# Mutating a minibinder against a polyketide cyclase

The target, a polyketide cyclase from Eubacteriales: MESMQKEIAKAFLQGVVTDKVREVYDLYTLPDFKHHNGFFSGDRESLLQGMIQSNEMFPNKKLTIKLAVAESPYVTVFSHVQITEGKEAAVVHIYRFKGEKIAEMWDISQEVSKDSPNKNGVF

The starting binder, 68 residues with three helices: SEFDKMSEEEKEKLTKLMVKNARKLPKVVQKHLKEDHGFEADGSFDGLTEDQAKKLIDVAVKLSIHLL

A model of the two together, with the target as the first chain:
């Protein structure tokens, strides 16, 4: 269960930054999927529309998964995101599963700053 | 700003996409653009000044971190 949930979370996340966003959304999320992104109303459709718009505006985004850990029904994915050459972030996604479908999501981010005093960087 | 780092081709393409999709932006973003950057009730993102387009693009880049 945990291994499958982890692989689904990774496939979903890599899919939503591409032109396959509708496909992975429909394949992997429940009809009552909800999220905690503070820019949207928390319902399934509002976030999907936002992701589609972002992919159209920034078709060359890169998302690289740095680690994923699972303790069923939760999967946490830590990623490097590059929106443009000059805009990068570390993003953590937490997914709650019901079986092999995503029921709920949280996301938290920190921008990568070139002026950070931290010698270890963000990753 | 991210606008200043883009080629002229990238700026034009992104500005056209932002104008095309302006009414579909999250409501909090639309409100921010109207209140803080002077996007007015003449009702259109068409005919943006260069400064307005710069601000719109910078907002879009920042917002896209949250659209994953």
């Amino acid at each position: 269960m945990e291994s499958m949930q982890k692989e689904i979370a990774k496939a979903f996340l890599q899919g939503v930054v591409t032109d396959k966003v509708r496909e992975v959304y429909d394949l992997y999320t429940l009809p009552d999927f909800k999220h905690h992104n503070g820019f949207f109303s928390g319902d399934r459709e509002s976030l999907l529309q936002g992701m589609i718009q972002s992919n159209e505006m920034f078709p060359n985004k890169k998302l690289t998964i740095k680690l994923a850990v699972a303790e069923s029904p939760y999967v946490t994915v830590f990623s490097h995101v590059q929106i443009t050459e000059g805009k990068e972030a570390a993003v953590v996604h937490i997914y709650r599963f019901k079986g092999e479908k995503i029921a709920e999501m949280w996301d938290i981010s920190q921008e990568v700053s070139k002026d950070s005093p931290n010698k270890n960087g963000v990753f | 700003s991210e606008f200043d780092k883009m080629s002229e081709e990238e700026k034009e393409k992104l500005t056209k996409l932002m104008v095309k999709n302006a009414r579909k932006l999250p409501k909090v973003v639309q409100k921010h653009l109207k209140e803080d950057h002077g996007f007015e009730a003449d009702g259109s993102f068409d005919g943006l000044t260069e400064d307005q387009a710069k601000k719109l693009i910078d907002v879009a880049v920042k917002l896209s971190i949250h659209l994953l």

The site spans three neighbouring parts of the target: a loop carrying Phe39 and Phe40, a helix carrying Gln53, Ser54, Glu56 and Met57 with Phe58 just beyond it, and strands carrying Val81, Ile83 and His93. The binder's first helix lies against the target helix, its second meets the loop, and its third helix and tail reach across to the strands.

Nothing here is measured in a lab: the structures are predicted, and each effect is judged from the computed interface. Every mutant is compared with its parent, the best design so far. Target residues are marked as such, and all others belong to the binder.

## 1. Asn21→Phe

Asn21, in the first helix, only grazes target Gln53 and Glu56. What happens to binding when it becomes phenylalanine?

It likely stays put, so the parent is kept. The ring rests against target Gln53 and Met57, while Glu2 loses touch with target Gly86. A new contact need not bring a predicted gain.

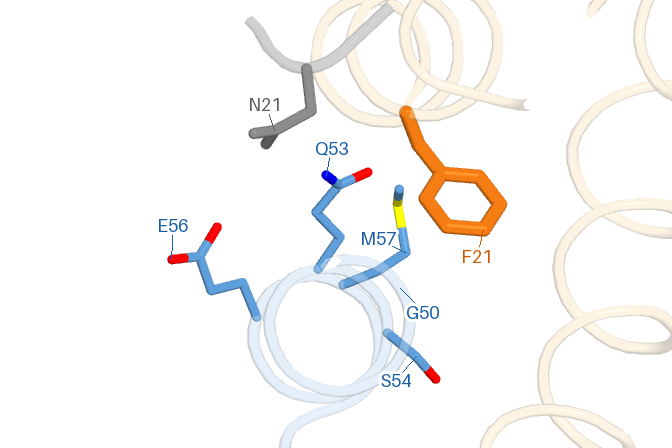
Asn21→Phe beside target Gln53, Glu56 and Met57, with the old side chain gray, the new one orange and target residues blue. Only one of the repeated predictions is pictured each time, with dashes for its possible hydrogen bonds; the text follows the consensus of the predictions, so the two can differ.

## 2. Asn21→Phe/Ser44→Thr/Leu67→Ala

Asn21 skims the target helix, Ser44 sits in a loop with no lasting contact, and Leu67 in the tail lies against target Phe40, Gly50 and Ser54. What is the expected outcome of mutating all three?

Binding is probably unchanged. Phe21 again meets target Gln53 and Met57, Thr44 stays free, and Ala67 keeps target Phe40 and Gly50 but loses Ser54. A large side chain may be dispensable at 67, unless the mutations offset one another.

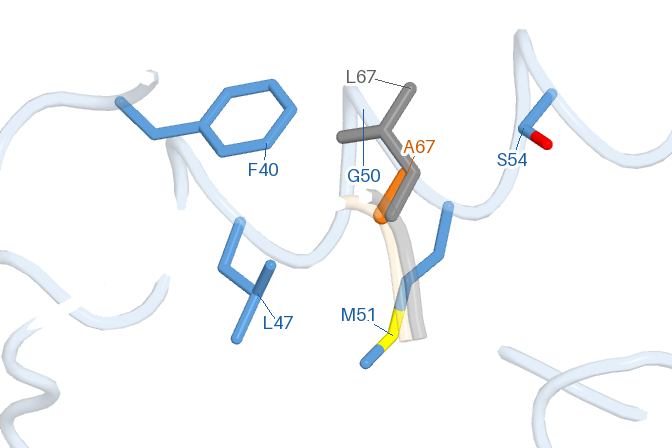
Leu67→Ala among target Phe40, Gly50 and Ser54.

## 3. Leu25→His

Leu25, in the loop after the first helix, hardly reaches target Gln53. Is histidine here bad news for binding?

No, the prediction is very good news, and this mutant becomes the parent. His25 settles against target Phe40, as does Leu63, and His32 meets target Phe39. Meanwhile Pro26 leaves target Phe40, and Lys20 loses its salt bridge to target Glu56. Histidine's flat ring suits an aromatic partner, and the large gain plausibly comes from seating the binder better on the phenylalanine loop.

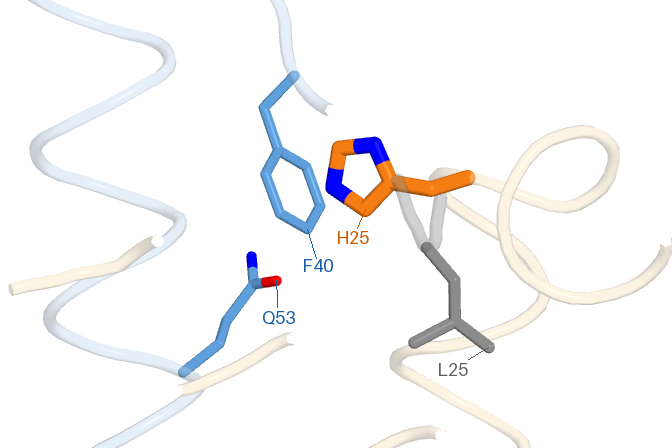
Leu25→His near target Phe40 and Gln53, with the old binder laid onto the new pose.

## 4. Lys24→Tyr/Ile57→Ala/Leu67→Phe

Lys24 in the first helix touches target Gln53, Ile57 in the third brushes target Phe58, and Leu67 contacts target Phe40, Gly50 and Ser54. True or false: these mutations together change binding very little.

True, by prediction, and the parent stays. Tyr24 keeps target Gln53, Ala57 loses contact, and Phe67 adds target Met51. His66 loses hydrogen bonds to target Asn37 and Asp107, so gains and losses may cancel.

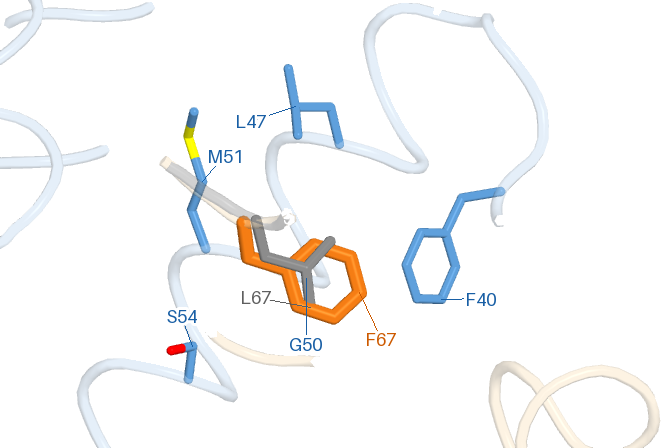
Leu67→Phe among target Phe40, Gly50, Met51 and Ser54.

## 5. Glu40→Val

The binder's Glu40 lies in a loop with no steady partner on the target. What happens to binding with valine there?

It likely holds level. Valine finds no partner either, which probably explains why removing the charge matters so little.

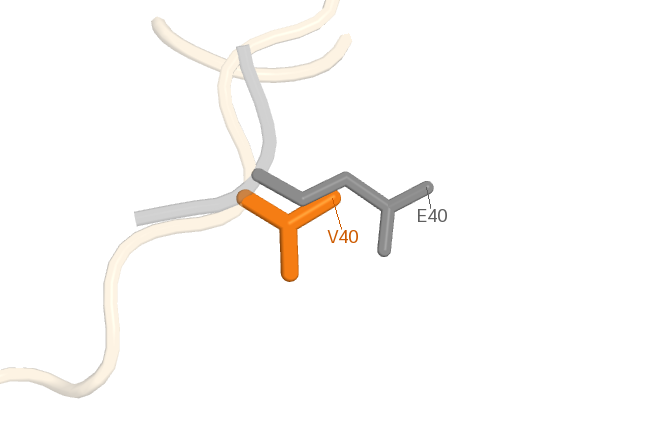
Glu40→Val, with no target residue close enough to draw.

## 6. Leu17→Tyr

Leu17, in the first helix, leans on target Glu56 and Met57. What outcome should we expect from tyrosine?

Binding is probably much diminished, and leucine stays. Tyr17 keeps both contacts and even adds a hydrogen bond to target Glu56, so the contacts do not explain the loss. The larger, stiffer side chain may fit poorly between the helices.

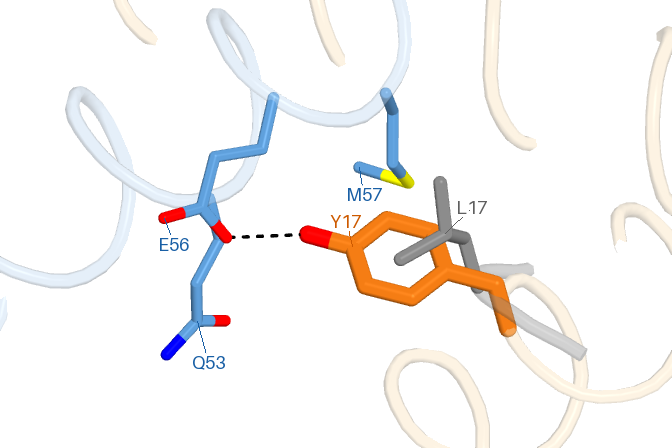
Leu17→Tyr beside target Gln53, Glu56 and Met57.

## 7. Leu68→Asn

Leu68, the binder's last residue, nestles against target Lys61, Val81 and His93, with a backbone hydrogen bond to that histidine. Is asparagine bad news for binding?

Yes, predicted binding falls, so the parent stands. Asn68 keeps the hydrogen bond and touches target Val17, but gives up leucine's packing. This largely hydrophobic pocket probably offers a polar amide little in return for shedding its water.

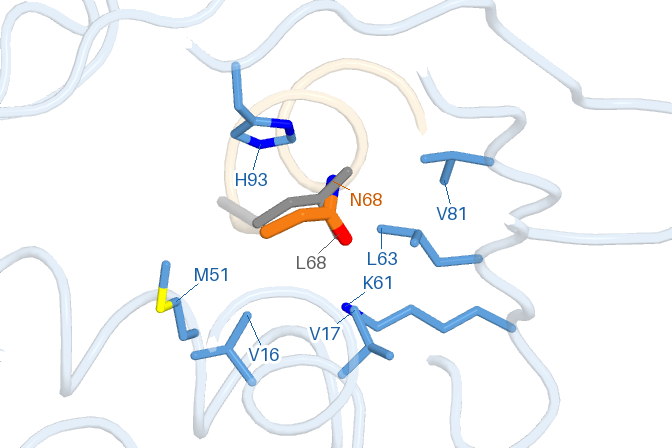
Leu68→Asn among target Val17, Lys61, Val81 and His93.

## 8. Asn21→Phe

In the present parent, which carries His25, Asn21 touches target Met57. True or false: phenylalanine here changes binding very little.

False; predicted binding improves greatly, and Phe21 is carried forward. The ring contacts target Phe40 as well as Gln53 and Met57, and Leu14 and Ala60 also close in on that methionine. In the first mutant, the same ring does not reach target Phe40. The two parents differ only at position 25, so His25 seems to set up a pose in which Phe21 can bridge the target's loop and helix.

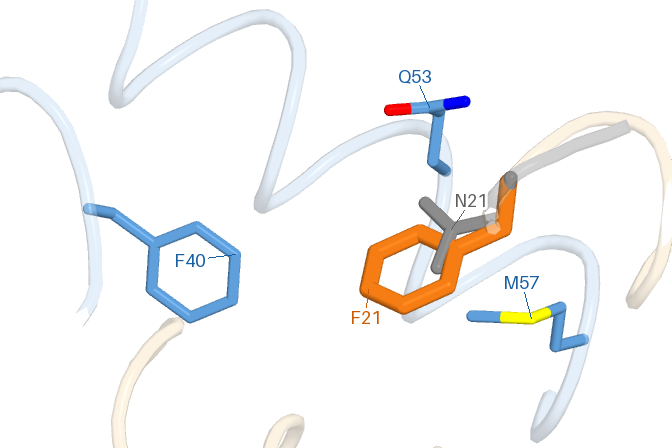
Asn21→Phe among target Phe40, Gln53 and Met57.

## 9. His32→Met/Val61→Ile/Leu68→Ile

His32 in the second helix touches target Phe39, Val61 in the third meets target Phe58, Ile83 and Lys87, and Leu68 occupies its pocket. What happens to binding in this triple mutant?

It likely stays put, and the parent is retained. Met32 lets go of target Phe39, Ile61 adds target Thr84, and Ile68 trades target Lys61 for Val17. Both isoleucines preserve hydrophobic packing, which may be why little changes.

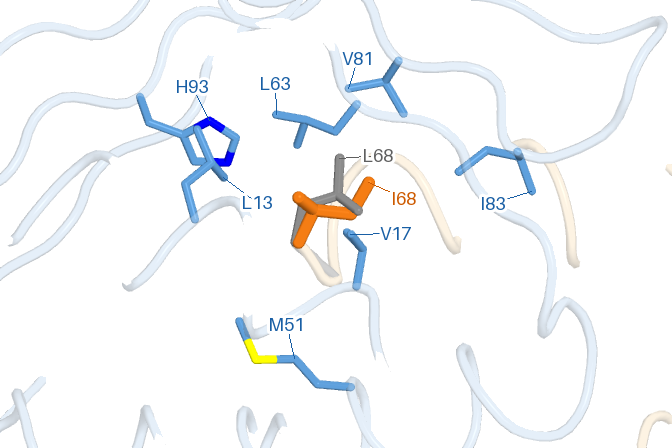
Leu68→Ile among target Val17, Val81 and His93.

## 10. Ile57→Tyr/Ala60→Leu/Leu68→Ile

In the third helix, Ile57 grazes target Phe58 and Ala60 touches target Met57 and Phe58, while Leu68 contacts target Lys61, Val81 and His93. What is the expected outcome of replacing them together?

Binding is probably improved, and all three mutations enter the parent. Tyr57 lies against target Phe58, Leu60 brings more hydrophobic surface to alanine's partners, and Ile68 again swaps target Lys61 for Val17. Fuller coverage of target Met57 and Phe58 is a plausible reason, but no single mutation can be credited.

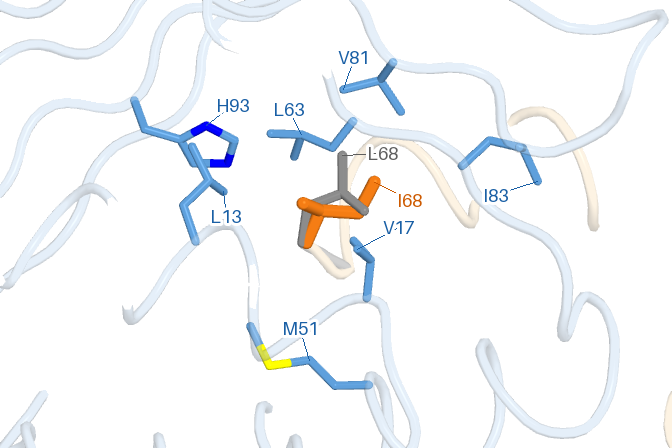
Leu68→Ile with target Val17, Val81, Ile83 and His93.

## 11. Glu2→Val

Near the binder's N terminus, Glu2 hydrogen-bonds to target Thr84 and the backbone of target Glu85 and Gly86, but sits close to that glutamate's negative charge. Is valine bad news?

It is predicted to be neither good nor bad, so Glu2 stays. Val2 simply rests on target Glu85. Relief from charge repulsion may balance the lost hydrogen bonds, or this end may contribute little.

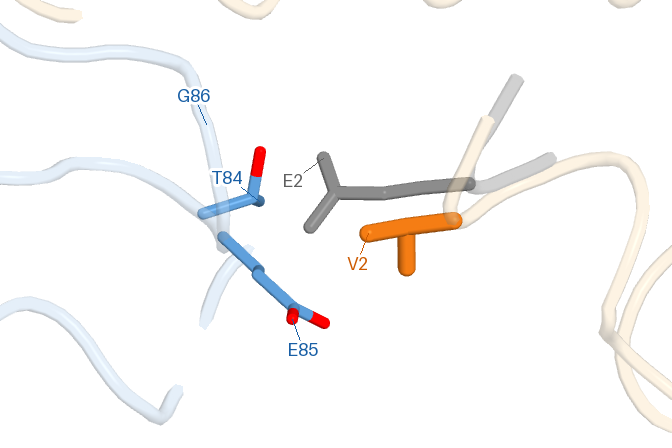
Glu2→Val beside target Thr84, Glu85 and Gly86.

## 12. Tyr57→Arg

Tyr57 lies against target Phe58. True or false: arginine in its place changes binding very little.

True, as modelled, and tyrosine remains. Arg57 keeps the contact, perhaps through its long hydrocarbon stem or flat charged tip, so an aromatic ring appears unnecessary here.

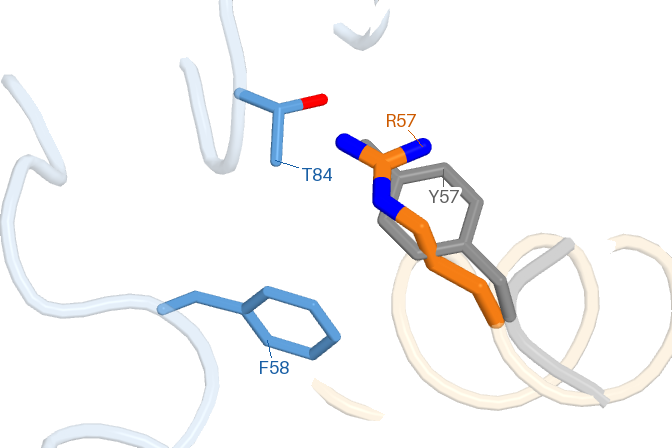
Tyr57→Arg near target Phe58 and Thr84.

## 13. Lys24→His

Lys24 now only skims target Gln53. What happens to binding with histidine there?

It likely stays where it is. His24 is just as loosely engaged, suggesting that this position contributes little despite lying next to His25.

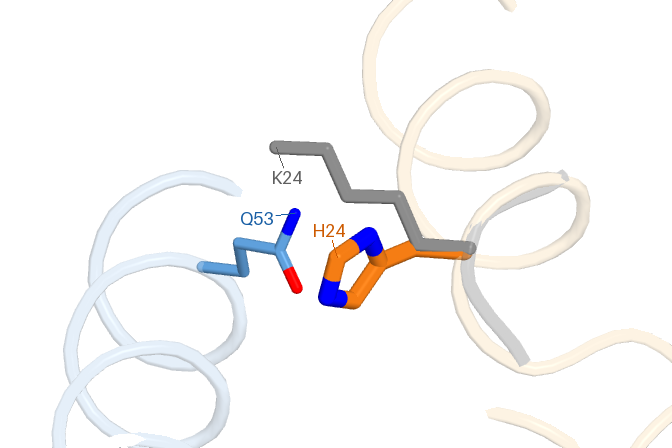
Lys24→His beside target Gln53.

## 14. Gln52→Glu

Gln52, in the third helix, makes no lasting contact with the target. What is the expected outcome of giving it a negative charge?

Binding is probably unchanged. Glu52 also stays clear of the target, so the charge presumably has little to act on.

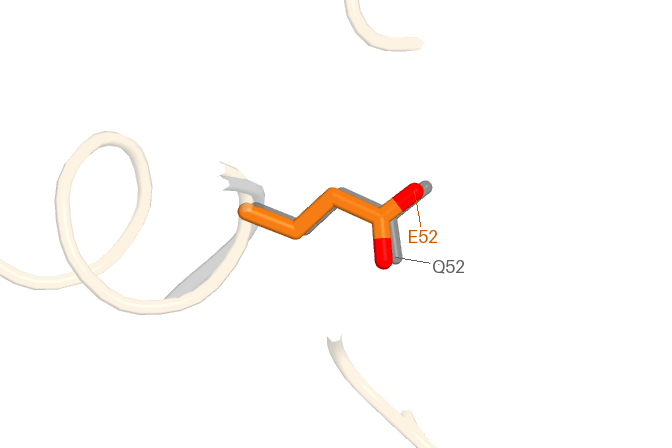
Gln52→Glu, with no target residue near enough to show.

## 15. His32→Tyr

His32 rests against target Phe39. Is the larger ring of tyrosine bad news for binding?

No, the prediction is neutral, and the parent stays. Tyr32 holds on to target Phe39 while Val28 loses it, so the mutation may merely redistribute the packing.

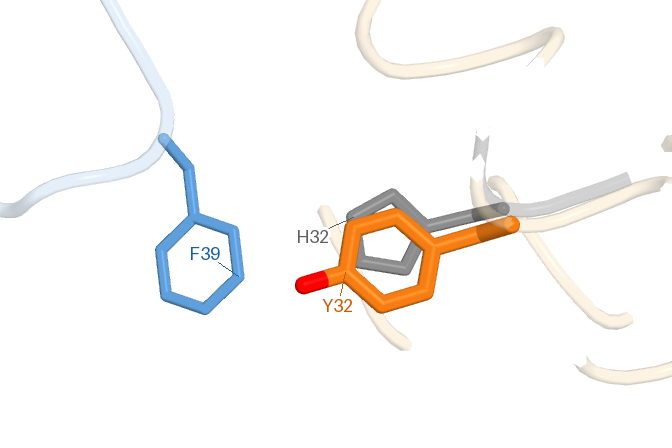
His32→Tyr beside target Phe39.

## 16. Ser64→Met/Ile65→Val/Leu67→Tyr

Late in the third helix, Ser64 hydrogen-bonds to target Ser54 and touches target Phe58 and Ile83. Ile65 contacts target Ile83, Lys87 and Ala89, and Leu67 meets target Phe40, Gly50 and Ser54. True or false: mutating all three changes binding very little.

True, according to the prediction, and none is kept. Met64 exchanges the hydrogen bond for wider packing, Val65 retains only target Ile83, and Tyr67 gains target Leu47 and Met51 while losing Ser54. Added contact with the target helix may offset the losses.

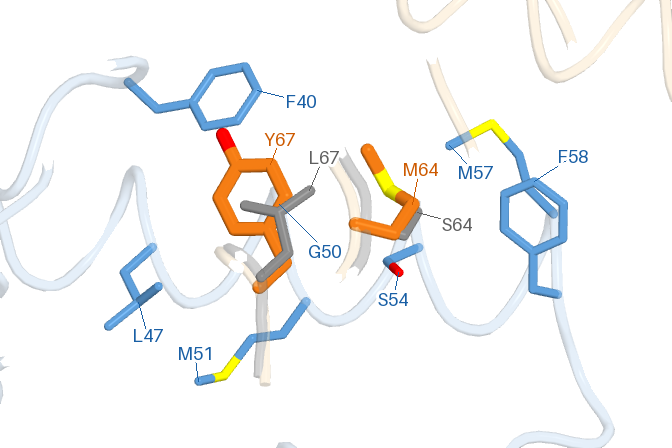
Ser64→Met/Leu67→Tyr among target Phe40, Leu47, Met51, Ser54 and Phe58.

## 17. Leu17→His/Lys62→Arg/Ile65→Pro

Leu17 touches target Met57, Lys62 in the third helix lies along target Lys87, and Ile65 covers target Ile83, Lys87 and Ala89. What happens to binding in this mutant?

It likely goes down, so the parent stands. His17 contacts target Glu56 and Met57, Arg62 only brushes target Glu111, and Pro65 loses target Lys87. His66 also loses its backbone hydrogen bond to target Asn37. Proline may distort the helix, and a ring at 17 may again fit poorly, but these effects cannot be separated.

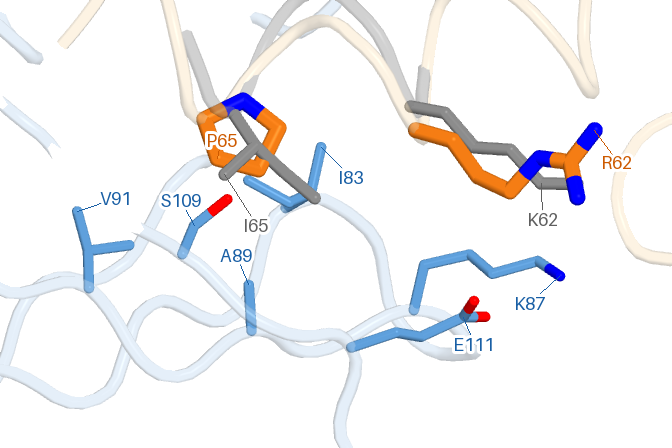
Lys62→Arg/Ile65→Pro near target Ile83, Lys87, Ala89 and Glu111.

## What this target wants from a binder

The best design is mutant 10, which differs from the start by Asn21→Phe/Leu25→His/Ile57→Tyr/Ala60→Leu/Leu68→Ile. Its predicted binding is far better than the start's, and its interface is modelled with confidence.

Its sequence: SEFDKMSEEEKEKLTKLMVKFARKHPKVVQKHLKEDHGFEADGSFDGLTEDQAKKLYDVLVKLSIHLI

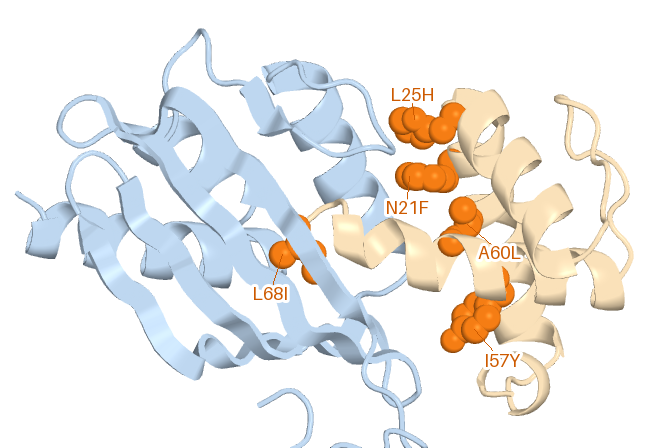
The final complex, with the target pale blue, the binder pale orange and side chains that differ from the start as orange spheres.

Above all, the predictions favor rings at binder positions 21 and 25, both against target Phe40. His25 helps by itself, whereas Phe21 helps only once His25 is present. They also favor covering target Met57 and Phe58 with hydrophobic side chains such as Leu17, Leu60 and Val61, joined by tyrosine or arginine at 57.

Toward the tail, the favored design places Leu63 and His66 on the phenylalanine loop and Ile65 on the strands. Position 68 does well with leucine or isoleucine in the pocket by target Val81 and His93.

The predictions argue against tyrosine at 17, a polar amide at 68, and the combination of His17, Arg62 and Pro65. They show little response to the mutations tried at binder positions 2, 24, 32, 40 and 52. Polar bonds to target Glu56 accompany no gain, so well-fitted packing around the target's phenylalanines and Met57 looks the better priority.